Engineer: A tyrosine sits just before the two terminal glycines of our target, the sulfur carrier protein ThiS from Bacteroidales.

The target sequence is: MNITINDVPLTLPSGSMLSDALAAKEIKLSGIATALNGTVIPAGRRQSTPLSEGDKIVIIKAFYGG

The starting antibody Fv is: VH: QVQLQESGPGLVKPSETLSLTCTVSGGSVSDGWYEWGWIRQPPGKGLEWIGSIEYSGSTYYNPSLKSRVTISVDTSKNQFSLKMNSMTAADTAVYYCARGRTVLVEGPSPSVGLYWSYWGQGTLVTVSS VL: QSALTQPPSVSGAPGQRVAISCTGSSAFDPDEFVVHWYQQLPRTAPKLLIYGNSKRPSGVPDRFSGSQSGTSASLVITGLQPEDEADYFCQSFDSSLDALVFGTGTKVTVL

How does the antibody meet that tyrosine?

Analyst: Target Tyr64 hydrogen-bonds to H:Glu35 and H:Ser52 amid several hydrophobic side chains. H: and L: mark the antibody's heavy and light chains, target residues have no prefix, and numbering is sequential along each chain. All structures and outcomes here are computed predictions, plausible but untested by experiment.

Engineer: What happens with H:S52A, H:R101L and H:E106Y?

Analyst: The serine bonds to Tyr64, while the arginine grazes Thr39 and the glutamate Gly38. Predicted affinity decreases against the start. Alanine cannot keep the hydrogen bond, H:Leu101 has no stable contact, H:Tyr106 only brushes Gly38 and Val58, and H:Val112 leaves Ile60. Any of these losses could contribute.

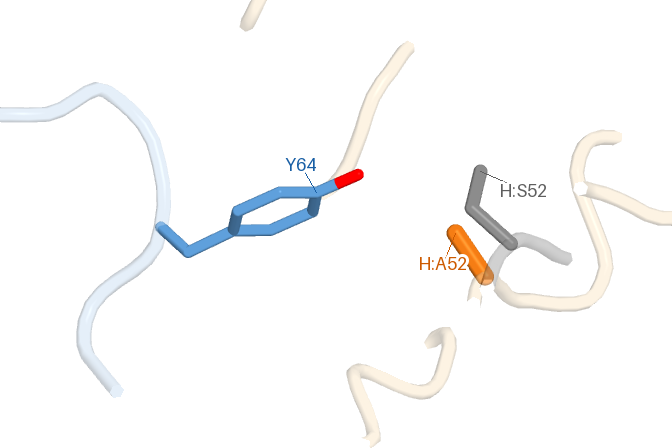
H:S52A beside Tyr64, with the old side chain gray, the new one orange and the target blue. Here and below, any dashes link polar atoms that lie close in one sampled model; the discussion ignores those that don't recur across predictions.

Engineer: And H:E35K with H:L104Y?

Analyst: H:Glu35 bonds to Tyr64, and H:Leu104, in CDR-H3, lies against Gly38 and Ile60. This mutant is predicted to bind better and becomes the incumbent, the design to build on. H:Tyr104 adds Ala35 and Val58, and the H:Val112 backbone bonds to Tyr64. H:Lys35 only skims the target's tail, and H:Ser52 loses its bond. Wider coverage of the hydrophobic strands may outweigh those losses.

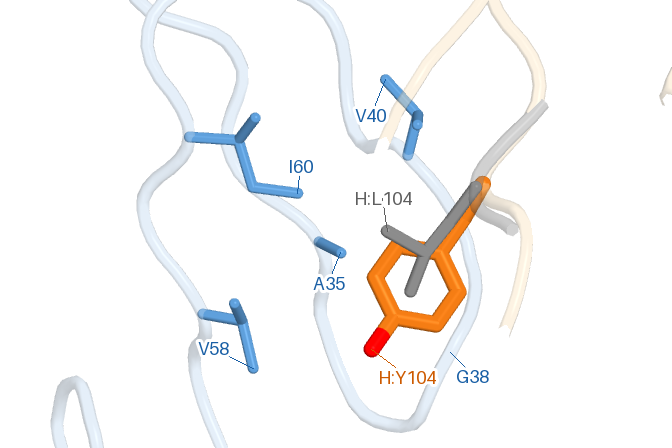
H:L104Y with Ala35, Gly38, Val58 and Ile60.

Engineer: What about H:G32Q, H:Y61W and H:T102W?

Analyst: The glycine lightly touches Pro42 and Arg45, the tyrosine grazes Phe63, and the threonine rests on Val40. The modelled interaction gets weaker. H:Gln32 bonds to the Arg45 backbone and H:Trp102 adds Gly66, but H:Trp61, H:Tyr60 and L:Asp98 no longer hold Phe63. Loosening that ring may cost more than the additions repay.

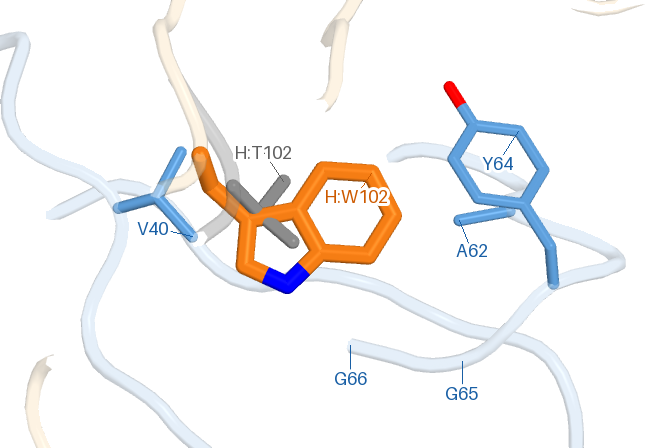
H:T102W with Val40, Tyr64 and Gly66.

Engineer: How do H:G32S, H:Y60D and H:T102M fare?

Analyst: The glycine and threonine sit as before, and H:Tyr60 covers Phe63, Tyr64 and Gly65. Predicted affinity increases, so all three carry forward. H:Ser32 hydrogen-bonds to Arg45, H:Met102 spans Val40 and Tyr64, and H:Asp60 keeps only Tyr64. A small hydroxyl plausibly suits the arginine, while flexible methionine can fit between two hydrophobic surfaces.

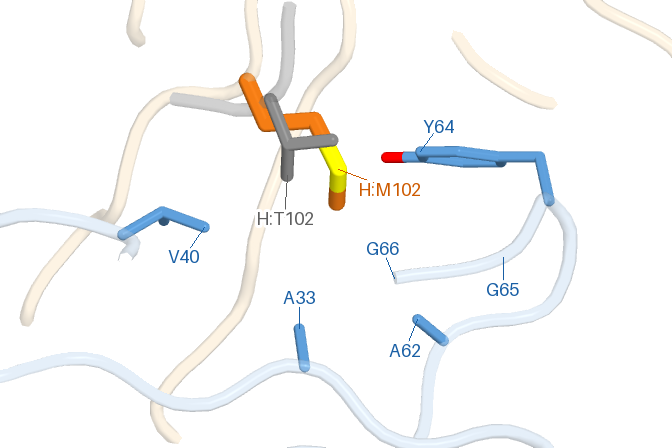
H:T102M with Ala33, Val40 and Tyr64.

Engineer: What follows from H:D60A, H:P110F and L:L100M?

Analyst: H:Asp60 contacts Tyr64, H:Pro110 contacts Val58, and L:Leu100 has no regular partner. The mutant is a poorer predicted binder. H:Phe110 reaches Asn6 as well as Val58, but neither H:Ala60 nor L:Met100 engages the target. Losing the aspartate's contact may matter.

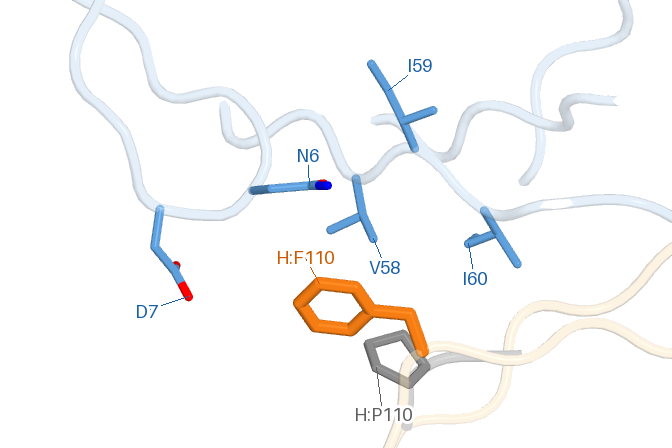
H:P110F with Asn6, Val58 and Ile60.

Engineer: Suppose we pair H:V103F with H:L114Y?

Analyst: The valine brushes Val40, and the leucine presses against Tyr64. Predicted affinity decreases sharply. No reliable bound arrangement emerges, so the new contacts are unknown. Two added rings might crowd CDR-H3.

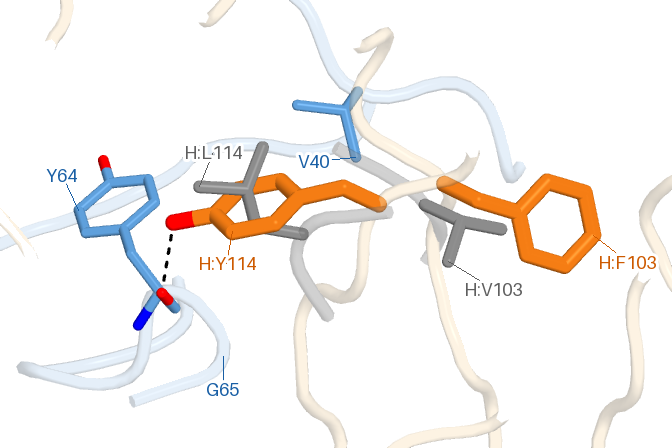
H:L114Y and H:V103F with Val40, Tyr64 and Gly65.

Engineer: And H:Y104H with H:L114Y?

Analyst: H:Tyr104 covers Ala35, Gly38, Val58 and Ile60, with H:Leu114 on Tyr64. This mutant is predicted to bind far worse. The smaller, more polar histidine loses Val58, and H:Tyr114 trades Tyr64 for a glancing touch on Phe63. Both hydrophobic patches probably suffer.

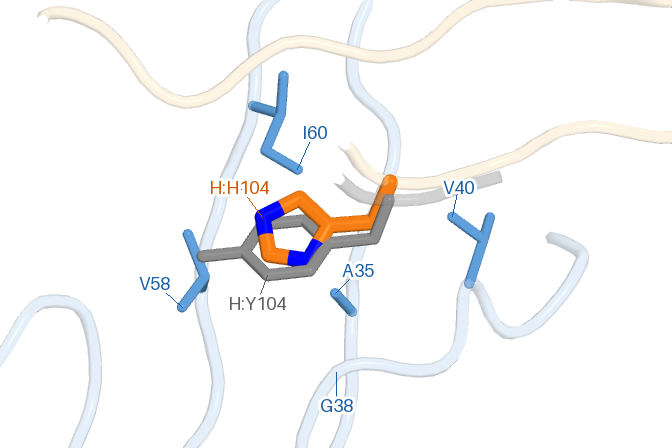
H:Y104H with Ala35, Gly38, Val58 and Ile60.

Engineer: What do H:K35R, H:Y55F and H:L114A do?

Analyst: The lysine skims Tyr64 and Gly65, the tyrosine lies on Gly44, and the leucine meets Tyr64. The modelled interaction weakens. H:Arg35 remains marginal, while H:Phe55 and H:Ala114 have no lasting contact. Alanine is probably too short to reach Tyr64.

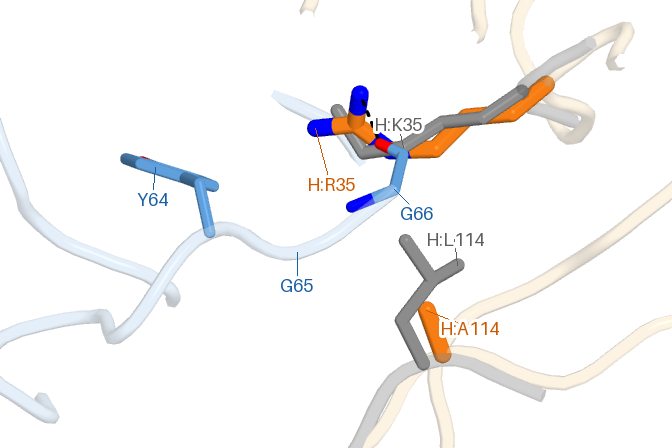
H:K35R and H:L114A with Tyr64, Gly65 and Gly66.

Engineer: How about H:E54D, H:S111A and L:F93V?

Analyst: H:Glu54 has no stable contact, H:Ser111 grazes Ile60, and L:Phe93 touches Phe63 and Tyr64. This is a better predicted binder and the new incumbent. L:Val93 keeps Phe63, H:Trp49 joins it, H:Asp60 moves there from Tyr64, and H:Lys35 bonds to the Tyr64 backbone. H:Asp54 and H:Ala111 only brush the target. The smaller side chains may let the tail settle differently.

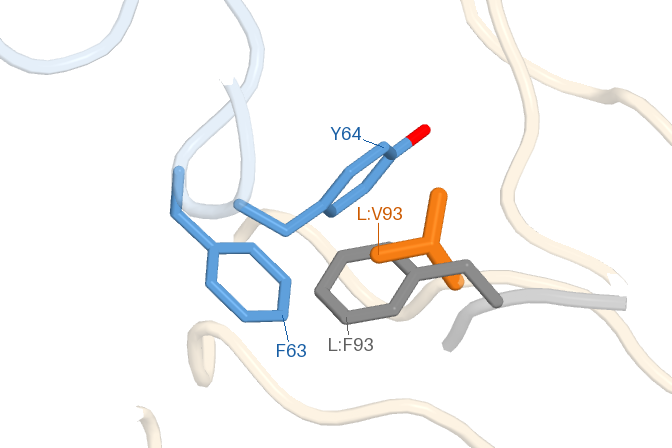
L:F93V with Phe63 and Tyr64.

Engineer: What comes of H:D54N and H:D60G?

Analyst: H:Asp54 skims Gly66, and H:Asp60 rests against Phe63. The modelled interaction gets much weaker. H:Asn54 still skims Gly66, but H:Gly60 hardly reaches the tail, H:Trp49 shifts from Phe63 to Gly65, and L:Leu100 loses a Tyr64 contact. Support for both rings seems to erode, despite a new bond from H:Lys35 to the Gly66 backbone.

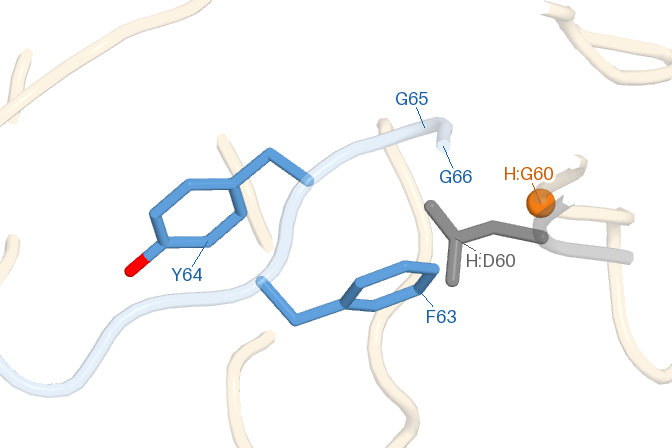
H:D60G with Phe63, Tyr64, Gly65 and Gly66.

Engineer: And H:W33E, H:P110M and H:A111L?

Analyst: The tryptophan spans Thr39, Ile41, Pro42 and Arg45, the proline meets Val58, and the alanine grazes Ile60. Predicted affinity decreases steeply, and the complex is too uncertain to read contacts from. Glutamate probably cannot replace tryptophan's broad face, though the other substitutions may share the blame.

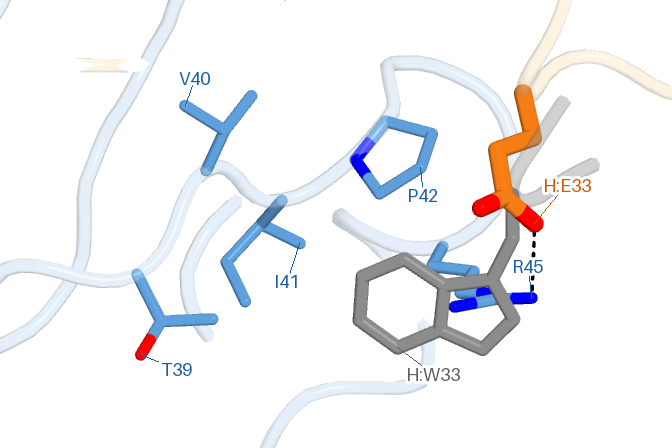
H:W33E with Thr39, Ile41, Pro42 and Arg45.

Engineer: What about H:V112S with H:L114P?

Analyst: Both old residues touch Tyr64; the valine also bonds to it through its backbone and contacts Ala33 and Ile60. The mutant is a far poorer predicted binder, with no dependable placement on the target. Serine removes hydrophobic surface, and proline may distort the loop.

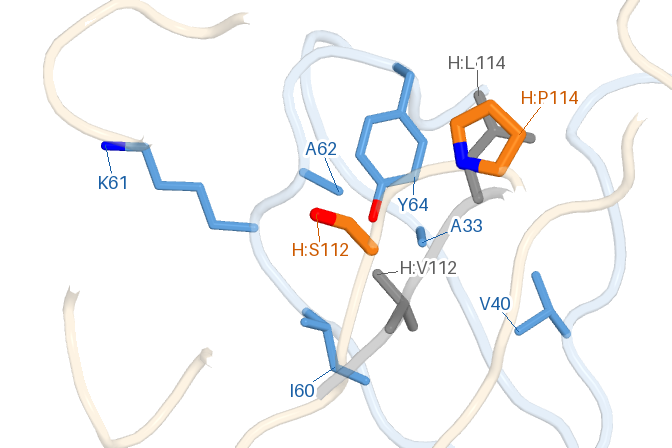
H:V112S and H:L114P, laid onto the incumbent's pose, with Ala33, Ile60 and Tyr64.

Engineer: How do H:A111M, H:L114M and L:V93L compare?

Analyst: The alanine brushes Ile60, the leucine meets Tyr64, and the valine meets Phe63. This mutant is predicted to bind worse. Each replacement keeps the same partner, so the contacts do not explain it.

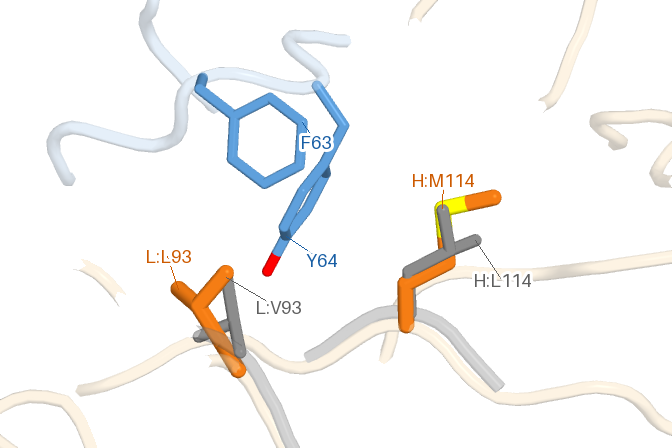
L:V93L and H:L114M with Phe63 and Tyr64.

Engineer: What happens with H:Y55F, H:Y104F and H:L114F?

Analyst: The old residues cover Gly44, the patch around Val58, and Tyr64, respectively. Predicted affinity is about unchanged, and the incumbent stays. All three phenylalanines retain those contacts. That suggests neither hydroxyl is essential, and that H:114 can accommodate a nonpolar ring in this combination.

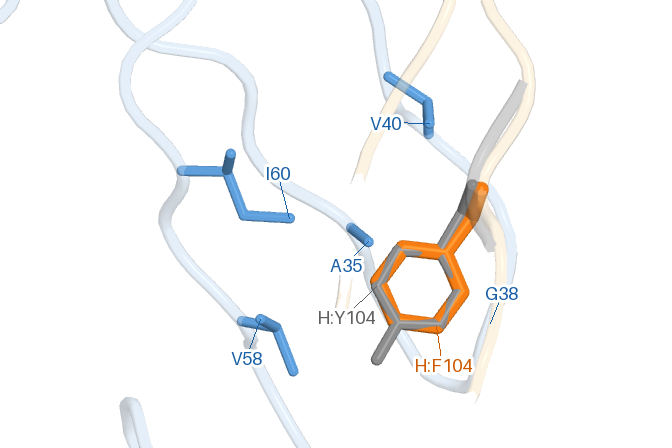
H:Y104F with Ala35, Gly38, Val58 and Ile60.

Engineer: And H:M102F with L:L100Y?

Analyst: The methionine bridges Val40 and Tyr64, and the leucine now touches Phe63 and Tyr64. The modelled interaction becomes far weaker. Those contacts persist and H:Phe102 adds Gly65 and Gly66, but H:Trp49 loses Phe63. The rigid rings may displace the tail, which would fit the earlier mutant carrying H:Trp102.

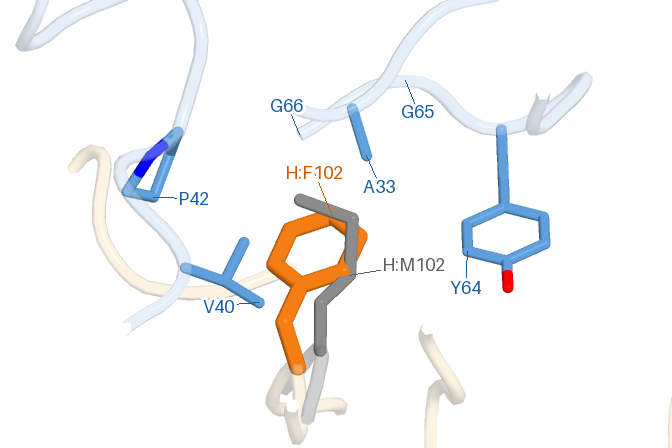
H:M102F with Val40, Tyr64, Gly65 and Gly66.

Engineer: What of H:D31G, H:L114S and L:V93Y?

Analyst: H:Asp31 forms a salt bridge with Arg45, the leucine contacts Tyr64, and the valine contacts Phe63. This mutant is predicted to bind much worse. The bridge disappears, H:Ser114 merely skims the tail, L:Tyr93 switches to Tyr64, and H:Lys35 loses its hydrogen bond. Lost charge pairing and looser packing probably both contribute.

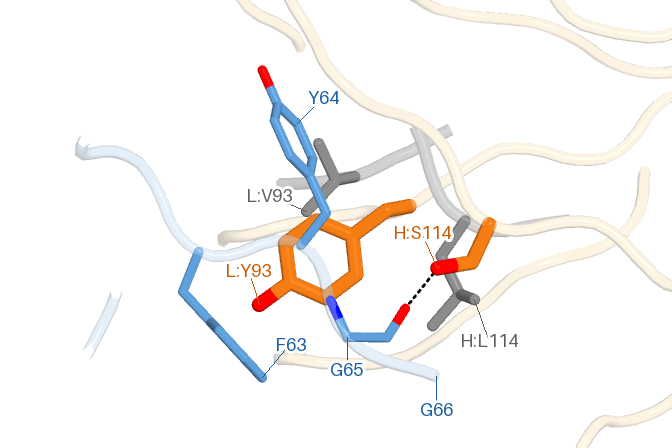
L:V93Y and H:L114S with Phe63, Tyr64, Gly65 and Gly66.

Engineer: Which design comes out best overall?

Analyst: The one carrying H:G32S, H:E35K, H:E54D, H:Y60D, H:T102M, H:L104Y, H:S111A and L:F93V. It is predicted to bind far better than the start, though the substitutions arrive in groups and none earns the credit alone.

Its sequence is: VH: QVQLQESGPGLVKPSETLSLTCTVSGGSVSDSWYKWGWIRQPPGKGLEWIGSIDYSGSTDYNPSLKSRVTISVDTSKNQFSLKMNSMTAADTAVYYCARGRMVYVEGPSPAVGLYWSYWGQGTLVTVSS VL: QSALTQPPSVSGAPGQRVAISCTGSSAFDPDEFVVHWYQQLPRTAPKLLIYGNSKRPSGVPDRFSGSQSGTSASLVITGLQPEDEADYFCQSVDSSLDALVFGTGTKVTVL

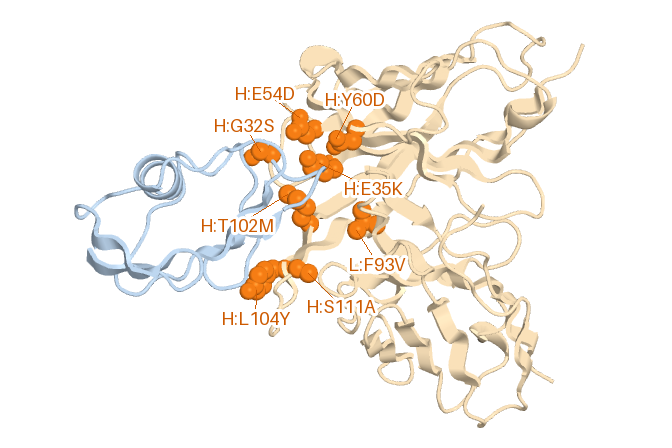
The final complex, with the target pale blue, the binder pale orange and side chains that differ from the start as orange spheres.

Engineer: So what does this target want from a binder?

Analyst: The predictions favor holding three regions. At the tail, Tyr64 takes hydrophobic contacts from flexible H:Met102, H:Val112 and leucine or phenylalanine at H:114, plus hydrogen bonds from H:Lys35 and the backbones of H:Val112 and H:Gly113. Phe63 sits among H:Trp49, H:Asp60, compact L:Val93, L:Asp98 and L:Leu100.

On the strands, they favor tyrosine or phenylalanine at H:104 over Ala35, Val58 and Ile60, helped by H:Pro110 and H:Val112. At the loop from Thr39 to Arg45, they favor the broad ring of H:Trp33, with an acid at H:31 and a small hydroxyl at H:32 for the arginine.

The poorer predicted binders, all with several substitutions, suggest avoiding aromatics at H:102, alanine or glycine at H:60, and small residues, proline or tyrosine at H:114. They also caution against making H:33, H:104 or H:112 more polar, and against gaining contacts at the expense of Phe63.